# A nanobody against mitochondrial ribosomal protein S34

The surface this nanobody covers is a patch of β-strands and neighbouring loops, where hydrophobic side chains lie among charged ones. It belongs to mitochondrial ribosomal protein S34 from *Chloropicon roscoffensis*. All structures and binding effects here are computed, not measured.

Target: MAAPLKQGVKLFEIVKKLPGLGIGRTVTRVTWPSDSYWRIVDVKPKVDGNSGKIWGYKVWKGEKQTSDHCKVFGSAKKVWTLLPKDAHPEKL

Starting nanobody: QVQLVESGGGLVQPRGSLRLSCAASGFVSDIVLRSWYRQAPGKEREMVSTIIMKTGKENYSDSVKGRFTISRDNAKNTVYLHMNSLKPEDTAVYYCNAMRVYRDPWGQGTQVTVSS

Computed backbone of the complex, before any changes:
Amino acid sequence: MAAPLKQGVKLFEIVKKLPGLGIGRTVTRVTWPSDSYWRIVDVKPKVDGNSGKIWGYKVWKGEKQTSDHCKVFGSAKKVWTLLPKDAHPEKL
Amino acid sequence: QVQLVESGGGLVQPRGSLRLSCAASGFVSDIVLRSWYRQAPGKEREMVSTIIMKTGKENYSDSVKGRFTISRDNAKNTVYLHMNSLKPEDTAVYYCNAMRVYRDPWGQGTQVTVSS
């Protein structure tokens, strides 16, 4: 029995549908561990509204990877999914 | 730790104005984003406005754009929400939030009621 392939979408496909373009929300890649994600800090749509630049704050295995927000790498890859609001308890 | 305290809520007439404050205390140097959210009864909490602490860039939800302004006073570690042209649909508990590495602190909320 083979497990289904994990699927994701381009990051902008997620944020363009969210109130406030997803600022404050948490996204991850479908293959990443549960404690690894990006927190969306800013989004600048292009004029067509279907693509643009996304900045965030990366956490990998519970540890911050940047001192501040930076451009989200690989946002155009079809690998992204949205994490629920307040669904993941934070660790100290 | 960081603690957030909101103030400035109240009852206001439609088309009126109100200023909310969110004072932060404790270790604030790792805060990336300060935000206002609101939650009306029976609805999910929604983002209202954000400010990026390093750059000062502001963002707004479409429902408040042009009517609300976020600002800050870094000396007081305080963020404000200036609400103008208030409508009954702006009635909600308003919460402030700070985005951090480990745990986002939230304020306890301040009630804003816009009634005719």
């Amino acid at each position: 029995m083979a497990a289904p392939l994990k699927q994701g979408v381009k990051l902008f496909e997620i944020v363009k549908k969210l109130p406030g373009l997803g600022i404050g929300r948490t996204v991850t890649r479908v293959t990443w561990p549960s404690d690894s994600y990006w927190r969306i800090v800013d989004v600048k749509p292009k004029v067509d509204g279907n693509s643009g630049k996304i900045w965030g704050y990366k956490v990998w295995k519970g540890e911050k990877q940047t001192s501040d927000h930076c451009k989200v790498f690989g946002s155009a890859k079809k690998v992204w999914t949205l994490l629920p609001k307040d669904a993941h308890p934070e660790k100290l | 730790q960081v603690q957030l305290v909101e103030s400035g809520g109240g009852l206001v007439q439609p088309r009126g104005s109100l200023r909310l404050s969110c004072a932060a205390s404790g270790f604030v140097s790792d805060i990336v984003l300060r935000s206002w959210y609101r939650q009306a009864p029976g609805k999910e909490r929604e983002m209202v406005s954000t400010i990026i602490m390093k750059t000062g860039k502001e963002n707004y939800s479409d429902s408040v754009k042009g009517r609300f302004t976020i600002s800050r006073d870094n000396a007081k570690n305080t963020v404000y929400l200036h609400m103008n042209s208030l409508k009954p649909e702006d009635t909600a508990v308003y919460y402030c939030n700070a985005m951090r590495v480990y745990r986002d602190p939230w304020g306890q909320g301040t009630q804003v009621t816009v009634s005719s």

Numbering runs sequentially along each chain, without an antibody scheme. Substitutions are always in the binder, and each mutant is built on the incumbent, the best design so far.

## The CDR loops against the strands

With valine in place of Ile52, arginine in place of Lys57 and leucine in place of Tyr102, the starting design is predicted to be outperformed. Val52 still rests on target Val41 and Asp42. Arg57 keeps the salt bridge to Asp42, and also reaches target Lys44 and hydrogen-bonds to the backbone of target Val43. Leu102 gives up tyrosine's contacts with target Glu63 and Lys91. Arginine's broad guanidinium group may explain the gain, but all three substitutions enter the incumbent together.

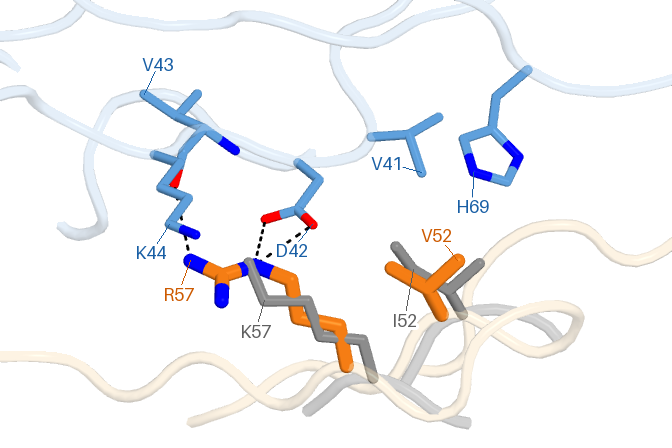
Arg57 and Val52 near target Val41, Asp42, Val43 and Lys44, with old side chains gray, new ones orange and target residues blue. Here and below, any dashes link polar atoms that lie close in one sampled model; some don't hold up in repeat predictions, and the text doesn't count them.

What threonine in place of Val32, arginine in place of Leu33 and lysine in place of Arg100 do to predicted binding is reduce it sharply. No reliable pose emerges. In the incumbent, Val32 and Leu33 both cover target Val41, and Val32 also meets target Tyr57 and His69. A hydroxyl and a charge probably suit this greasy patch poorly.

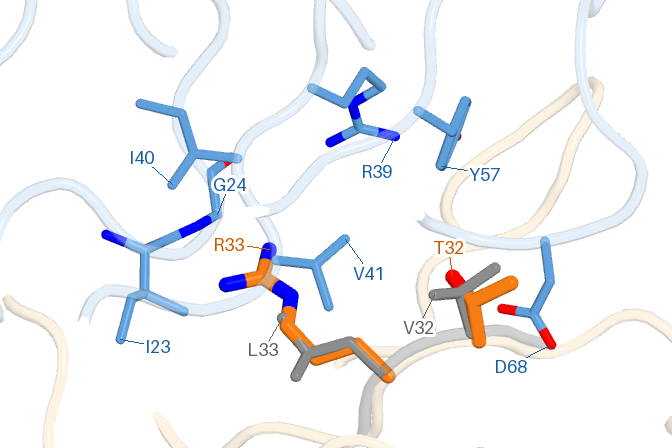
Thr32 and Arg33, laid onto the earlier pose, near target Val41 and Tyr57.

The computed effect of tyrosine in place of both Met99 and Arg103 is a large reduction in binding, with no dependable placement. Arg103 only grazes target Pro89, whereas Met99 lies against target Gly24, Arg39 and Tyr57. A rigid ring may not fit where flexible methionine does.

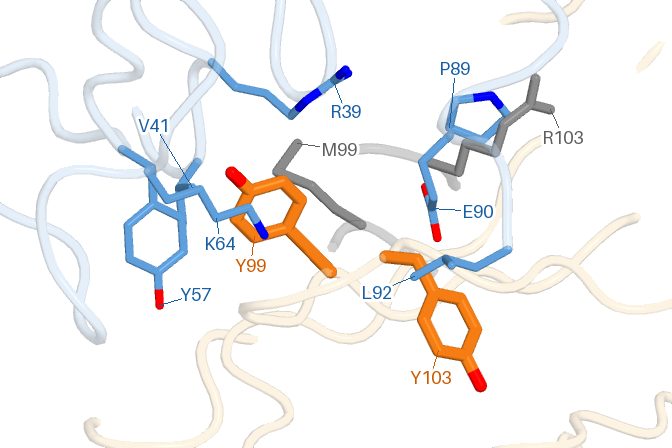
Tyr99 and Tyr103 with target Arg39, Val41, Tyr57 and Pro89.

The mutant with arginine in place of Val32 and aspartate in place of both Leu33 and Thr50 is predicted to bind far worse. Its position is uncertain. The original side chains contact target Val41 or Ile23, nonpolar surfaces that offer a buried charge nothing in return for the water it sheds.

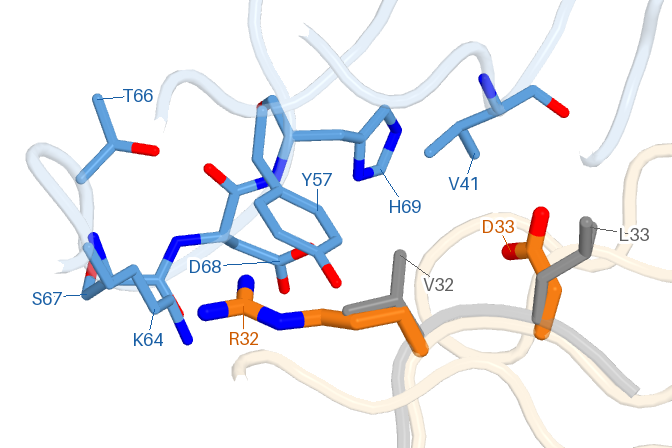
Arg32 and Asp33, laid onto the earlier pose, near target Val41, Tyr57 and Asp68.

## Around target Ile23 and Arg39

Incorporating isoleucine in place of Thr50 and glutamine in place of Arg100 leaves predicted affinity about the same. Ile50 touches target Ile23 as threonine does, while Gln100 lacks arginine's backbone hydrogen bonds to target Arg39 and Tyr57. The binder shifts, bringing Leu33 onto Ile23 but breaking the salt bridge from its Glu44 to target Lys85. Gains and losses may cancel, and the incumbent stays.

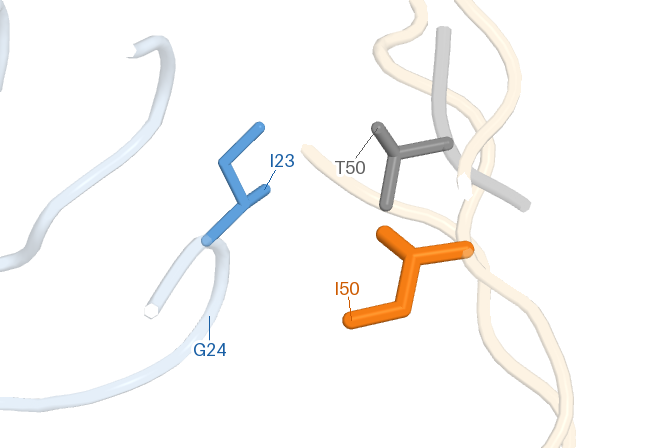
Ile50 beside target Ile23 and Gly24.

With glutamine in place of Arg103 and glutamate in place of Asp104, the modelled interaction suffers. Glu104 preserves the salt bridge to target Arg39, Gln103 meets target Leu92, and binder Leu102 picks up target Lys64. These contacts do not explain the decline.

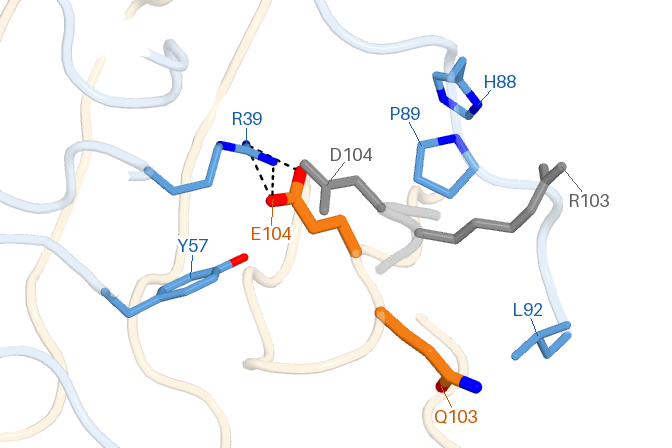
Glu104 and Gln103 with target Arg39, Pro89 and Leu92.

## Target Val41 and its surroundings

If histidine goes in place of Val32 and glutamine in place of Thr55, the incumbent is predicted to remain much the better binder. His32 hydrogen-bonds to target Lys64 and Gln55 to target His69, but position 32 leaves target Val41, and binder Glu44 loses target Lys85. Exposed hydrogen bonds compete with water and may be poor compensation.

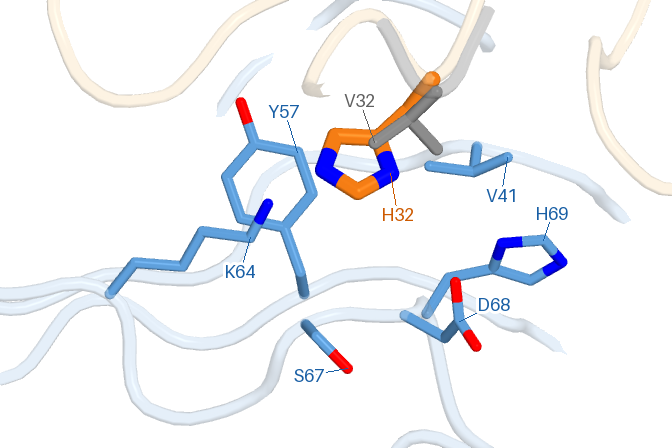
His32 among target Val41, Tyr57, Lys64 and Asp68.

What tyrosine in place of Val52 and histidine in place of Leu102 do to computed binding is weaken it greatly, leaving no trustworthy pose. Leu102 has no lasting partner to lose, so suspicion falls on the bulky ring at 52, where valine sits against target Val41 and Asp42.

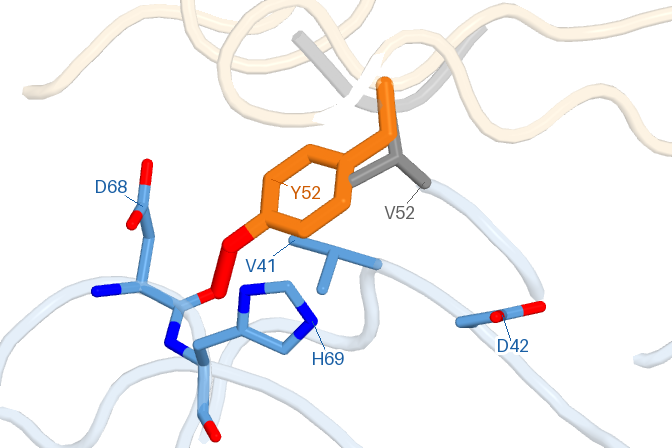
Tyr52 near target Val41, Asp42 and His69.

The predicted effect of isoleucine in place of Leu33 and glutamine in place of Asp104 is a steep loss of binding. The complex is left unresolved. Isoleucine keeps a hydrophobic group for target Val41, but neutral glutamine cannot reproduce the salt bridge to target Arg39, making it the likelier cause.

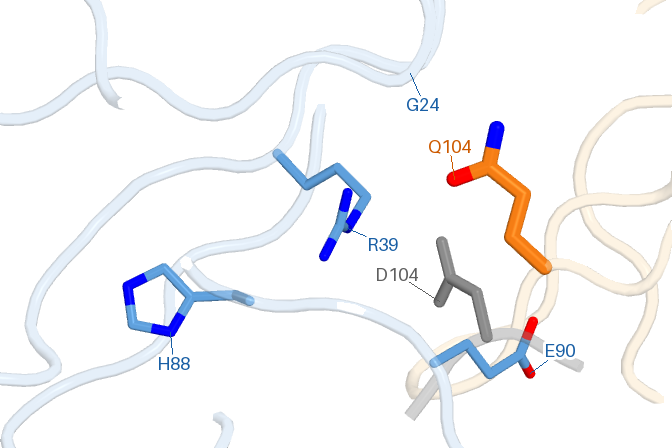
Gln104 near target Arg39, His88 and Glu90.

The mutant with proline in place of Val32, isoleucine in place of Val52 and glutamate in place of Arg100 is a far weaker binder in the prediction. Ile52 keeps valine's partners. Pro32 holds target Tyr57 but leaves Val41 and His69, and Glu100 merely brushes target Arg39, without the earlier backbone hydrogen bonds. Proline's constrained backbone may distort CDR1.

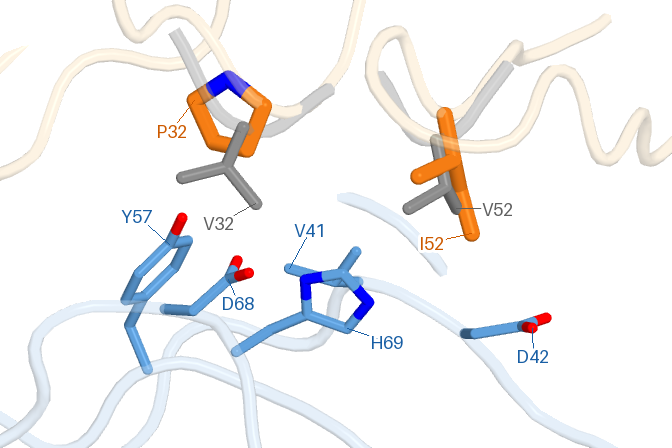
Pro32 and Ile52 with target Val41, Asp42 and Tyr57.

Incorporating leucine in place of Val52, proline in place of Asn59 and phenylalanine in place of Asp104 is expected to cut affinity severely. No convincing pose is found. Proline cannot supply asparagine's hydrogen bond to target Asp42, and phenylalanine cannot pair with target Arg39. Either loss could matter, as could leucine's different shape.

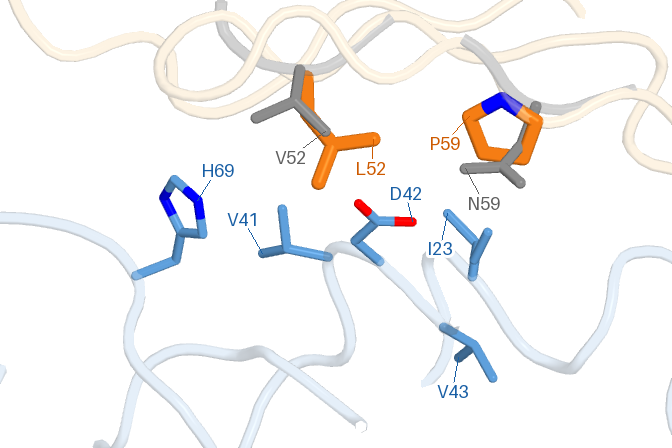
Leu52 and Pro59, laid onto the earlier pose, near target Ile23, Val41 and Asp42.

With isoleucine in place of Val32 and histidine in place of Leu102, the modelled interaction benefits. Ile32 keeps target Val41 and Tyr57, though not His69, and neither residue at 102 has a stable partner. Isoleucine retains valine's β-branching and adds a carbon, which plausibly fills the patch better. Both substitutions pass into the incumbent.

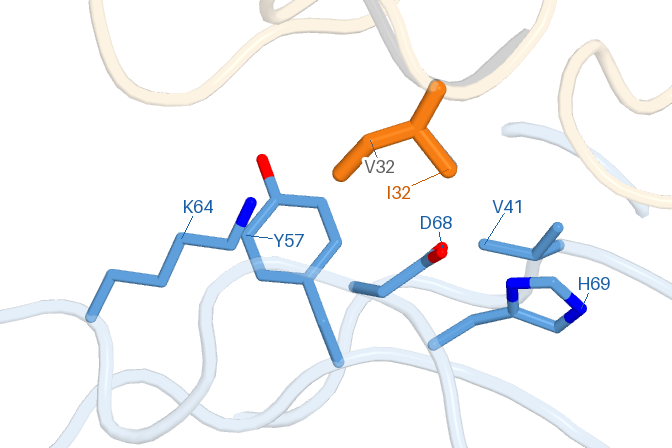
Ile32 with target Val41, Tyr57 and His69.

If proline goes in place of Ile32, lysine in place of Arg57 and aspartate in place of Arg100, the incumbent is predicted to stay far ahead. The mutant has no well-defined pose. At stake are Ile32's hydrophobic contacts, Arg57's bonds to target Asp42 and Val43, and Arg100's backbone bond to target Tyr57. Proline at 32 is again suspect, though never tested alone.

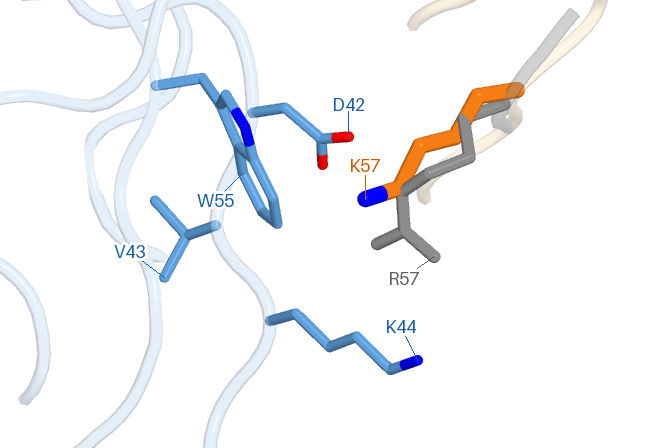
Lys57, laid onto the earlier pose, near target Asp42, Val43 and Lys44.

## CDR1 and the length of CDR3

What isoleucine in place of Leu33, glutamate in place of Arg100 and leucine in place of His102 do to predicted binding is improve it. The binder shifts, and Ile33 extends from target Val41 to Ile23 and Gly24, while Ile32 leaves Val41. The backbone bond at 100 moves from target Tyr57 to Arg39, and Leu102 settles against target Val59, Glu63 and Lys64. Broader packing may account for the gain, and all three are kept. Ile33 and Glu100 each appeared in an unsuccessful mutant, so their value seems to depend on their companions.

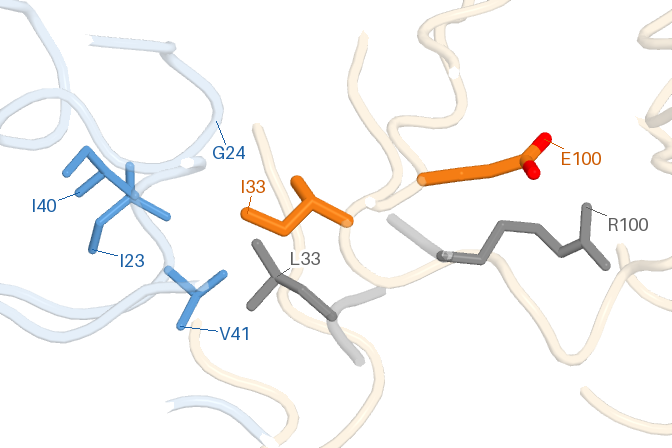
Ile33 and Glu100, with target Ile23, Gly24, Ile40 and Val41.

The computed effect of leucine in place of Val52, glutamine in place of Glu100 and glutamate in place of Val101 is a large drop in binding. No credible pose remains. In the incumbent, Val101 lies on target Tyr57 and Lys64 while its backbone bonds to target Tyr37 and Arg39. A carboxylate in that close fit may dislodge CDR3, although the other substitutions could contribute.

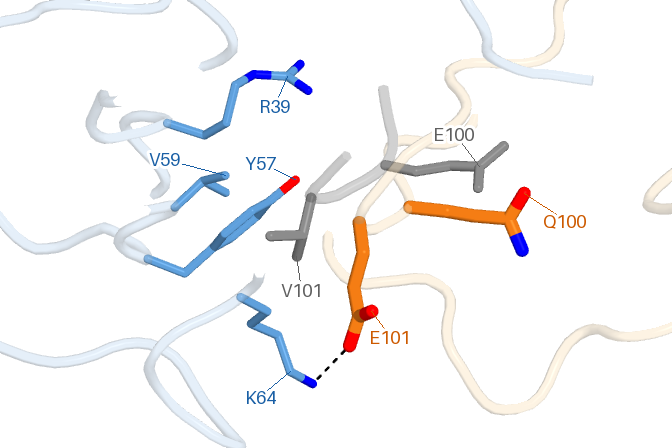
Glu101 and Gln100 with target Arg39, Tyr57, Val59 and Lys64.

The mutant with leucine in place of Ile32, glutamine in place of Leu102 and alanine in place of Asp104 is predicted to bind much worse. It adopts a different pose. Leu32 still reaches target Tyr57 and adds Asp68, but Gln102 loses leucine's packing, and Ala104 cannot form the salt bridge that aspartate now makes with target Lys85. Both losses plausibly loosen CDR3.

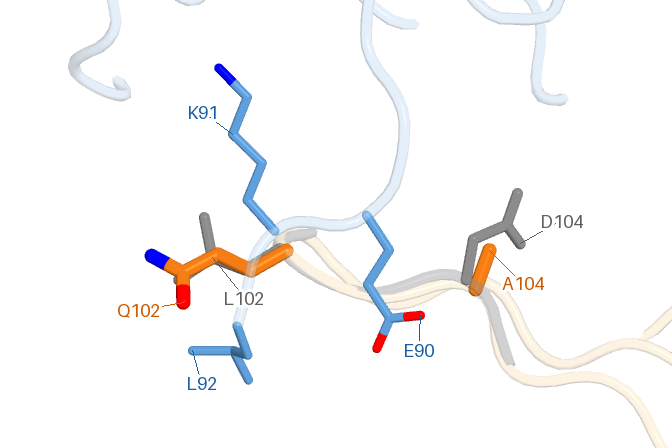
Gln102 and Ala104 near target Glu90, Lys91 and Leu92, with the old binder laid onto the new pose.

## The whole interface

The best design carries Ile32, Ile33, Val52, Arg57 and Glu100, plus Leu102. It is predicted to bind far better than the start, with a confidently modelled interface.

Final nanobody: QVQLVESGGGLVQPRGSLRLSCAASGFVSDIIIRSWYRQAPGKEREMVSTIVMKTGRENYSDSVKGRFTISRDNAKNTVYLHMNSLKPEDTAVYYCNAMEVLRDPWGQGTQVTVSS

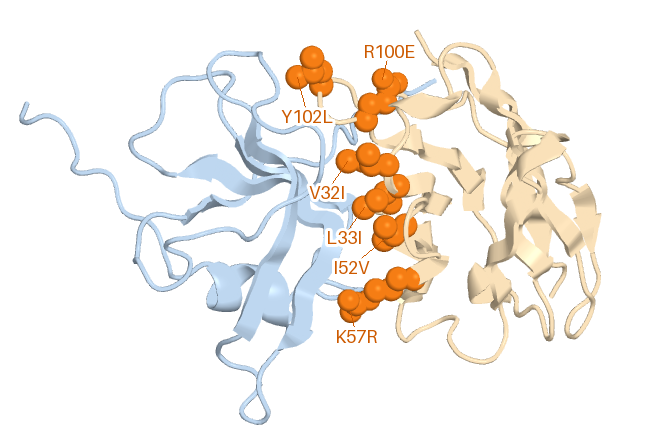
The final complex, target pale blue and binder pale orange, with side chains that differ from the start as orange spheres.

The predictions favor β-branched hydrophobic residues at binder positions 32 and 33, covering target Tyr57, Val41 and Ile23. In CDR2 they favor a compact residue at 52 and arginine at 57, which engages target Asp42 and the Val43 backbone, while binder Lys54 pairs with target Asp68.

In CDR3 they favor flexible Met99 against target Gly24 and Arg39, backbone hydrogen bonds from Glu100 and Val101 to the strand bearing target Tyr37 and Arg39, and nonpolar side chains at 101 and 102. Aspartate at 104 finds a positive partner, first target Arg39 and finally Lys85, and every mutant replacing it fares worse.

The predictions argue against polar residues or proline at 32, charges at 33 or 101, and aromatic rings at 52 or 99. Because every mutant combines substitutions, these preferences are inferences about individual positions.